Review of a minibinder for acyl carrier protein

The target is acyl carrier protein: MSGNLAVELAPELRNRIREIIADVLEVGPEEIREEHSFAEDFEADSLLVIEMFSRFERQLHIEIPQEELVDLDSLGTAYALIARHVTEPTGV

The starting minibinder is: PRLSKEELVESFLEYLRELIRRGLRRDTRKPIIDIFAYVRKYGGDEVFEEALRRALEIRRRIKAQ

Modelled complex:
Amino acid sequence: MSGNLAVELAPELRNRIREIIADVLEVGPEEIREEHSFAEDFEADSLLVIEMFSRFERQLHIEIPQEELVDLDSLGTAYALIARHVTEPTGV
Amino acid sequence: PRLSKEELVESFLEYLRELIRRGLRRDTRKPIIDIFAYVRKYGGDEVFEEALRRALEIRRRIKAQ
Repeated sequence: MSGNLAVELAPELRNRIREIIADVLEVGPEEIREEHSFAEDFEADSLLVIEMFSRFERQLHIEIPQEELVDLDSLGTAYALIARHVTEPTGV
Repeated sequence: PRLSKEELVESFLEYLRELIRRGLRRDTRKPIIDIFAYVRKYGGDEVFEEALRRALEIRRRIKAQ
């Protein structure tokens, strides 16, 4: 879908996403590769995924449908999820 | 709102504590997401955030022991 084409996330936003995830997982940001599974590679459970969601909405000022959290399992899927919601203005 | 935010959170955490004790090791992603969606729907963002914070504290204590 063209809505999911490679919209370039600003490097600063990508760093923010990585730092949020790293803080929730209690690891260094450089330890996380885009293909790493939060559950398998970092032993994250569903509560940590919801914590990531909460921080994404609060710190990035976006709205993410909670149904989409079933797909949030890696840095790569986090980038895709957030890109879908930062490119659609929610103001006004 | 005149909802008792504390009562909603306490009832939710009482239920969630049992799920945490049985282990979040299984694929409990959908049920957990649904529970938090329910809390947010009836209690709003403030209640959602408090419930999440307290659930993480419960998780931390259970896993530390």

Nothing here was measured at the bench; both the structures and the outcomes are computed predictions.

Round 1 changes the binder with p.Phe36Asn and p.Leu52Glu. My guess is that the pair greatly weakens binding. In the starting design, Phe36 on helix 2 rests against target Leu47 and Ile50, and Leu52 on helix 3 also meets Ile50. The variant cannot be placed reliably on the target, plausibly because an amide and a charge make poor cover for those hydrophobic side chains. The starting sequence remains the working design.

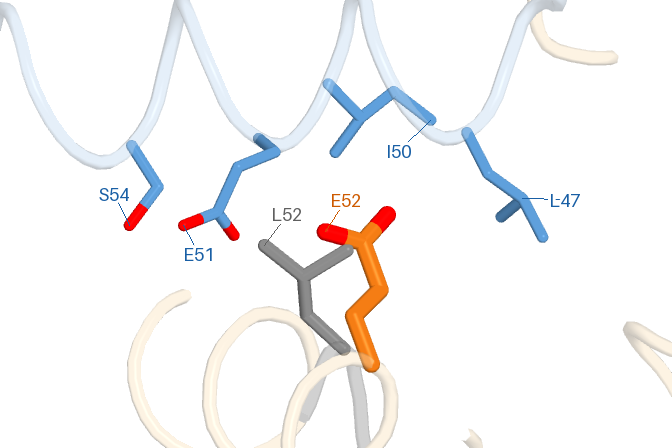
The p.Leu52Glu change is laid onto the earlier pose, with the old side chain gray, the new one orange, and target Leu47, Ile50, Glu51 and Ser54 blue. These views use one predicted model apiece and draw its polar contacts as dashes; the text goes by what most predictions agree on, which may be fewer bonds.

Round 2 tries p.Thr28Arg, p.Arg29Phe and p.Arg61Glu. This variant is likely to bind about as well as the working design. On helix 2, Arg29 hydrogen-bonds with target Ser46 and the Val70 backbone and pairs with Asp73, whereas Phe29 lies against target Ser46, Val49, Leu69 and Val70. Packing may roughly repay the lost polar bonds. Binder position 28 gives up a faint touch on target Ser46, and position 61 stays out of contact. None of the changes is kept.

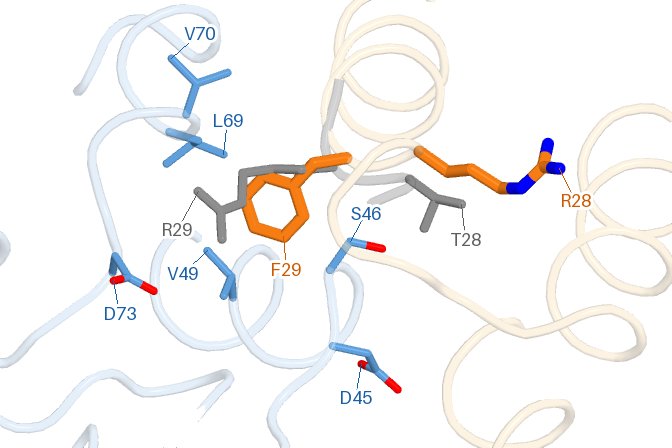
The p.Arg29Phe and p.Thr28Arg changes appear with target Ser46, Val49, Leu69, Val70 and Asp73.

Round 3 puts p.Phe48Ser and p.Ala55Tyr into helix 3. The mutant should, by prediction, bind far less avidly, and it is dropped. Binder Phe48 covers target Ile50 and Phe53, while Ala55 sits against target Leu47. No dependable complex emerges, so I can only infer that serine leaves a gap, that tyrosine is too bulky, or both.

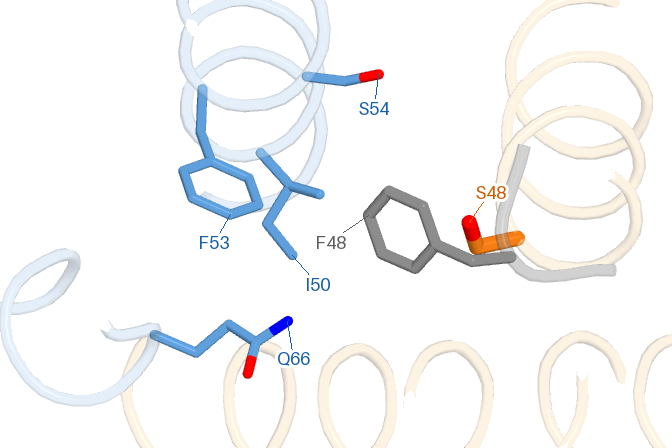
The p.Phe48Ser change is shown with target Ile50, Phe53, Ser54 and Gln66.

Round 4 makes p.Arg25Ile and p.Pro31Ala in helix 2. My guess is that they strengthen binding. Arg25 has no lasting partner on the target, but Ile25 leans on target Asp45 and makes a backbone hydrogen bond to Ser46. Meanwhile binder Arg29 loses its own bond to that serine, and binder Leu24 leaves target Asp45 and Leu47. Position 31 makes no steady contact either way, though replacing proline may stabilize the helix. Either change could be responsible, and both enter the working design.

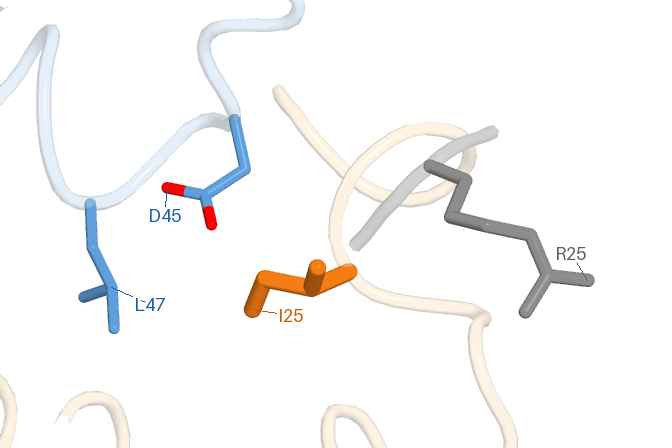
The p.Arg25Ile change appears beside target Asp45 and Leu47, with the old binder laid onto the new pose.

Round 5 pairs p.Phe36Ile with p.Ala37Asn. The variant is likely to bind much less avidly than the working design. Ile36 still meets target Ile50 but lacks the ring's reach to Leu47. Asn37 keeps alanine's contact with target Gln66 and adds a hydrogen bond. On helix 3, Phe48 loses target Phe53, and Glu49 trades its bond to target Ser54 for contact with Arg58. The new hydrogen bond apparently cannot offset a disturbed fit, and both changes are discarded.

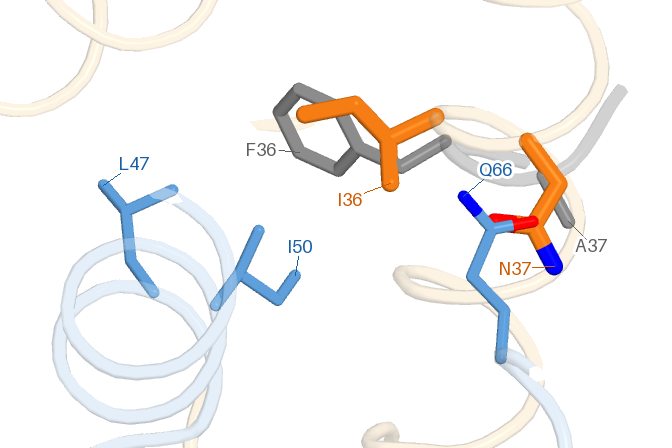
The p.Phe36Ile and p.Ala37Asn changes are drawn with target Leu47, Ile50 and Gln66.

Round 6 combines p.Arg29Phe, p.Asp34Tyr and p.Glu49Gln. As modelled, this mutant should bind more avidly, and it becomes the working design. Position 29 exchanges polar links to target Val70, Leu72 and Asp73 for packing across Asp45, Ser46, Val49 and Val70. Tyr34 reaches target Glu67 and Val70, where aspartate had no steady contact, and binder Lys30 joins it on that valine. Gln49 keeps the hydrogen bond to target Ser54 but loses a salt bridge to Arg58. Fuller burial of target Val70 is a plausible explanation. Since p.Arg29Phe brings no gain in round 2, it cannot take the credit alone.

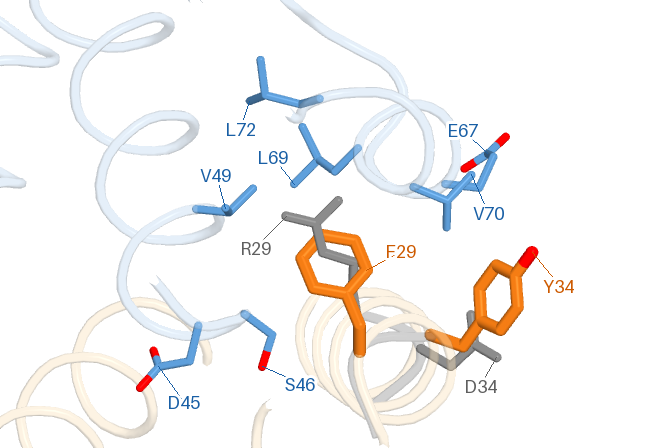
The p.Arg29Phe and p.Asp34Tyr changes appear with target Asp45, Ser46, Val49, Glu67 and Val70.

Round 7 introduces p.Ile20Pro, p.Ile32Ala and p.Phe48Tyr. I expect these to weaken binding sharply, and none is retained. Pro20 meets target Leu47 more fully than isoleucine does, but proline may distort helix 1. Ala32 gives up target Ser46 and only grazes Ile50. Where Phe48 sits firmly on target Ile50, Phe53 and Gln66, Tyr48 merely brushes Ile50, Phe53 and Ser54, perhaps because its hydroxyl fits poorly. Binder Ile25 and Arg26 also lose target Asp45.

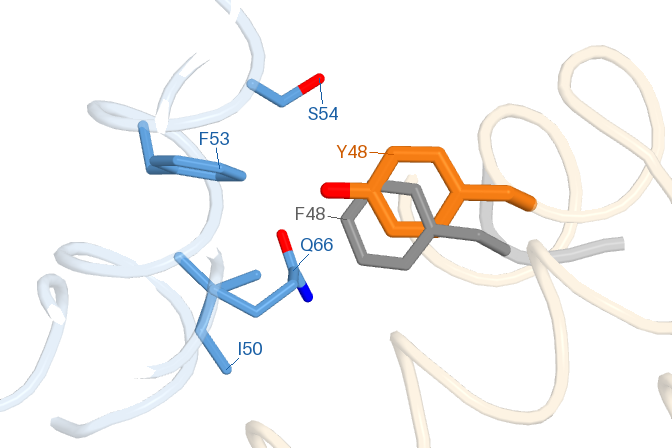
The p.Phe48Tyr change is shown with target Ile50, Phe53, Ser54 and Gln66.

Round 8 tests p.Arg2Pro, p.Ile20Tyr and p.Tyr38Phe. The variant is likely to bind about as well as the working design, which stays as it is. Ile20 only skims target Leu47, while Tyr20 packs against both Leu47 and Asp45 and hydrogen-bonds to the latter. Losses elsewhere may cancel that gain: binder Arg26 lets go of target Ala39 and Asp45, and binder Phe36 loses a backbone hydrogen bond to target Gln66. Positions 2 and 38 remain outside the interface.

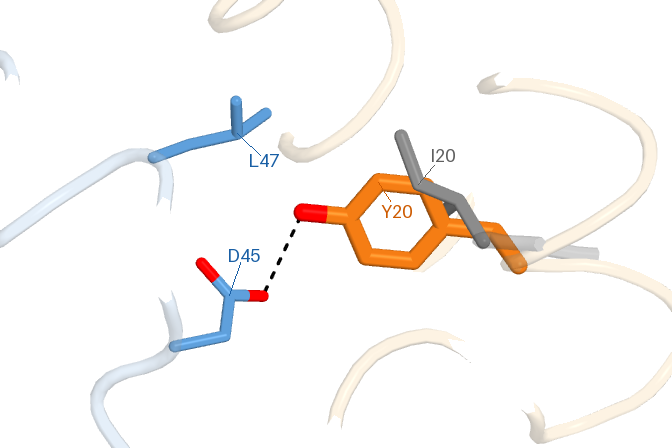
The p.Ile20Tyr change is drawn with target Asp45 and Leu47.

Round 9 brings p.Leu16Ile, p.Phe48Val and p.Ala55Ile. The mutant is predicted to bind far less avidly and is set aside. Beforehand, binder Leu16 lightly touches target Leu47, Ala55 rests on it, and Phe48 spans target Ile50, Phe53 and Gln66. Afterward there is no trustworthy arrangement to inspect. Valine may be too short to replace the ring, and isoleucine too large for alanine's space.

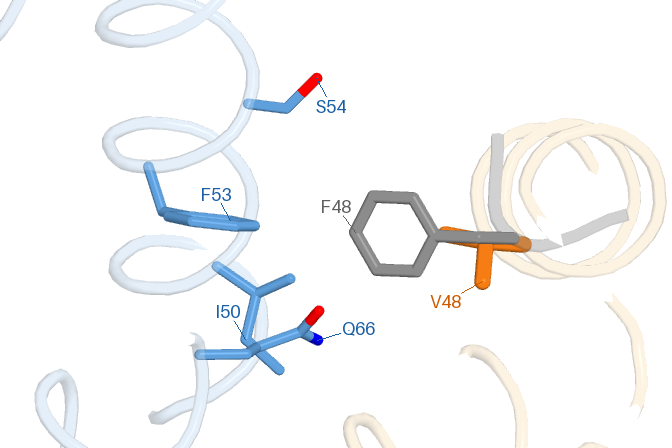
The p.Phe48Val change is laid onto the earlier pose beside target Ile50, Phe53, Ser54 and Gln66.

Round 10 applies p.Ile32Gly, p.Arg40Asn and p.Ala55Val. My guess is that they weaken binding severely. The original residues meet target Ser46, Glu57 and Leu47, respectively, with Arg40 forming a salt bridge. The variant finds no convincing position on the target. Glycine could loosen helix 2, asparagine lacks the charge for that bridge, and valine may crowd the target leucine. The working design is unchanged.

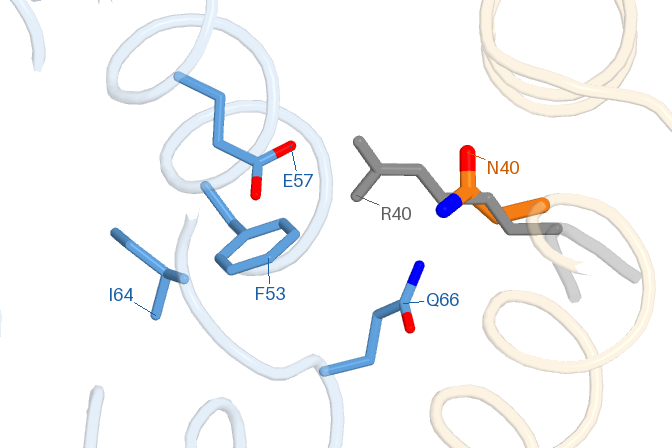
The p.Arg40Asn change appears with target Phe53, Glu57, Ile64 and Gln66.

Round 11 makes p.Ile33Val, p.Leu52Thr and p.Leu56Pro. This variant is likely to bind far less avidly, and it goes no further. Binder Ile33 normally contacts target Ile50, Leu69 and Val70, Leu52 shares that isoleucine, and Leu56 lies on target Leu47 and Glu51. The new complex is too uncertain to read. Shorter side chains probably thin the hydrophobic cover, and proline may kink helix 3.

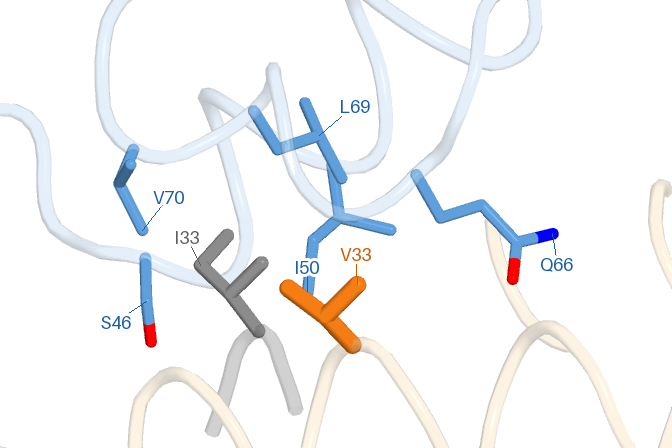
The p.Ile33Val change is shown with target Ser46, Ile50, Gln66, Leu69 and Val70.

Round 12 tries p.Ser11Leu, p.Ile25Lys and p.Gln49Arg. By prediction, the mutant should bind much less avidly. Lys25 loses isoleucine's contact with target Asp45, and Arg49 loses glutamine's hydrogen bond to target Ser54, possibly through repulsion by nearby target Arg58. Position 11 stays clear of the target. Binder Leu16, Ile20 and Leu24 gain contacts, but Arg26 parts from target Ala39 and Asp45, and Tyr34 from target Glu67. Nothing is carried forward.

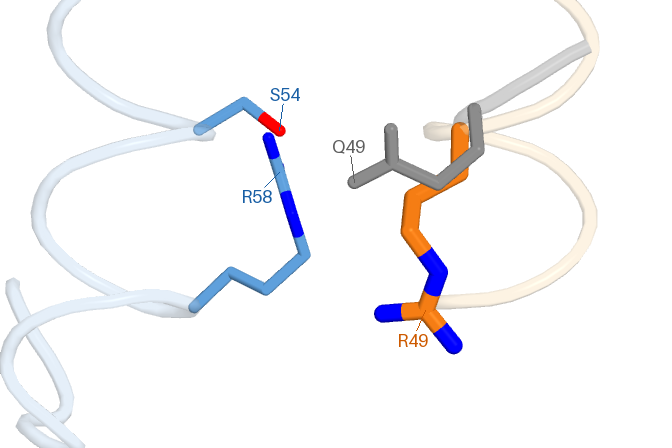
The p.Gln49Arg change is drawn with target Ser54 and Arg58.

Round 13 combines p.Leu3Pro, p.Ile20Tyr and p.Phe36Met. I expect the set to strengthen binding, and all three join the working design. Tyr20 again replaces a glancing contact with packing on target Leu47 and a hydrogen bond to Asp45. Met36 keeps target Ile50 but gives up Leu47 and the backbone bond to Gln66, while binder Leu16 settles onto that leucine. Position 3, in a loop, has no steady contact. Flexible methionine may help helix 1 seat its tyrosine, which would explain the difference from round 8, but the accompanying changes differ too.

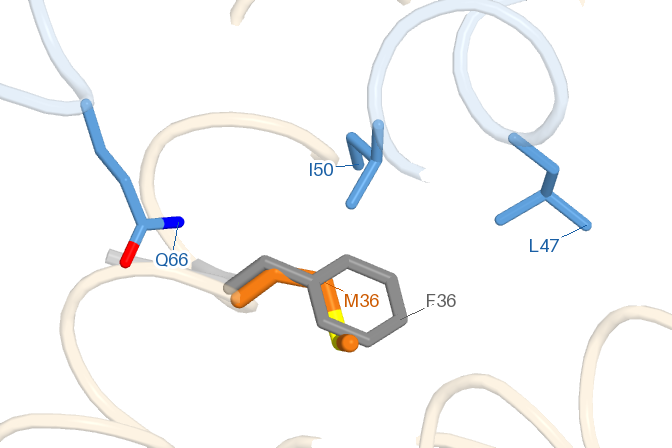
The p.Phe36Met change appears with target Leu47, Ile50 and Gln66.

Round 14 tests p.Met36Leu, p.Phe48Gln and p.Leu52Val. The variant is likely to bind far less avidly and is not adopted. Positions 36 and 52 both keep target Ile50, but Gln48 abandons Ile50 and Phe53 for a faint touch on Gln66. Helix 2 also rearranges its contacts: Phe29 gains target Ile50 and Leu69, while Ile33 and Tyr34 lose target Val70. The missing ring at position 48 is my main suspect, though it is not tested alone.

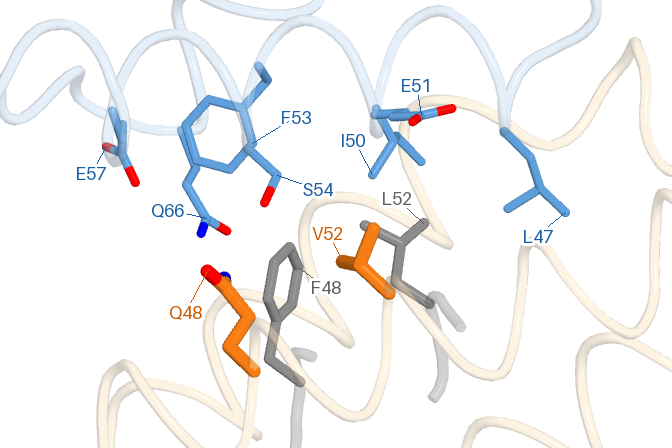
The p.Leu52Val and p.Phe48Gln changes are shown with target Leu47, Ile50, Phe53, Ser54 and Gln66.

Round 15 places p.Leu52Met, p.Leu56Trp and p.Arg59Leu along helix 3. The mutant is expected to bind much less avidly, so the working design stands. The two original leucines cover target Ile50, Leu47 and Glu51, while Arg59 lies along target Leu47 and Leu48 and forms a salt bridge with Asp45. No reliable binding geometry results. Losing the charge pair and accommodating a bulky tryptophan could each be costly.

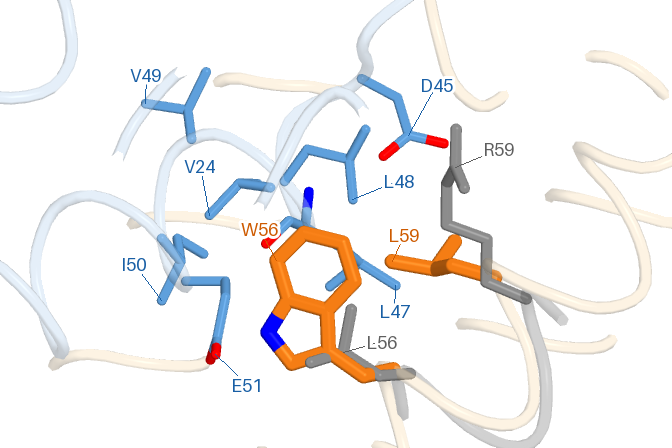
The p.Arg59Leu and p.Leu56Trp changes are laid onto the earlier pose near target Asp45, Leu47, Leu48 and Glu51.

Round 16 introduces p.Arg40His, p.Leu52Tyr and p.Arg60Lys. My guess is that they greatly weaken binding, and they are left out. With the variant's placement unresolved, only the old contacts offer clues. Histidine, short and mostly neutral, probably cannot sustain the bridge from Arg40 to target Glu57, and tyrosine may overfill the space of Leu52 against target Ile50. Binder Arg60 has no steady contact to lose.

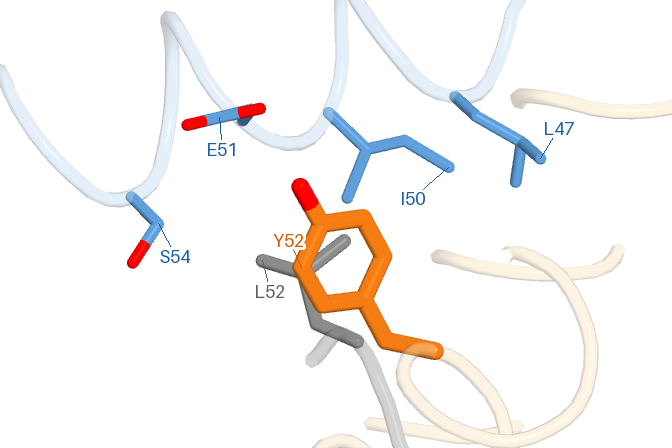
The p.Leu52Tyr change is drawn with target Leu47, Ile50, Glu51 and Ser54.

The best design is the one from round 13, which also carries the changes of rounds 4 and 6 and is predicted to bind far better than the start. Its sequence is: PRPSKEELVESFLEYLRELYRRGLIRDTFKAIIYIMAYVRKYGGDEVFQEALRRALEIRRRIKAQ

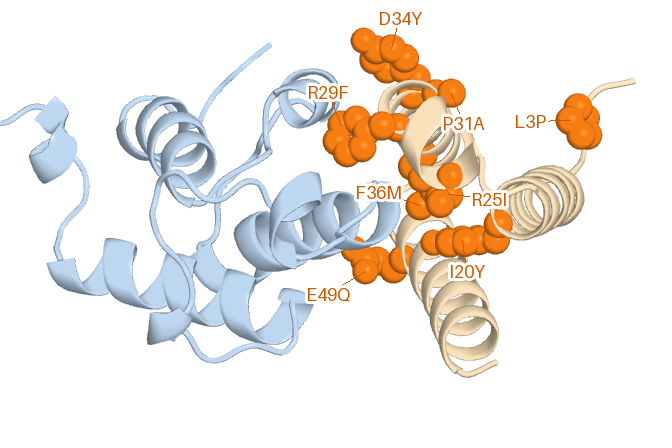
The whole final complex shows the target in pale blue and the binder in pale orange, with side chains that differ from the start as orange spheres.

The predictions favor a binder that closely covers target Leu47, Ile50 and Phe53 with hydrophobic side chains. Binder Leu16, Ile33, Met36, Phe48, Leu52 and Leu56 provide that cover, along with a small alanine at 55. They also favor aromatic residues around this core, with Phe29 and Tyr34 over target Val70 and Tyr20 against target Leu47 and Asp45, although each gain appears only in combination. Helix 2 fares better with isoleucine at 25 and alanine at 31 together. At the rim, the favored design pairs Arg26, Arg40 and Arg59 with target Glu40, Glu57 and Asp45, respectively, and offers target Ser54 a hydrogen bond from Gln49.

The predictions argue against replacing binder Phe48 or Leu52, enlarging Ala55, shrinking Ile32, removing the charge at 40 or 59, placing positive charges at 25 and 49, or putting proline within a helix. Every round changes several residues at once, so these cautions are patterns across variants, and the cost of each single change remains untested.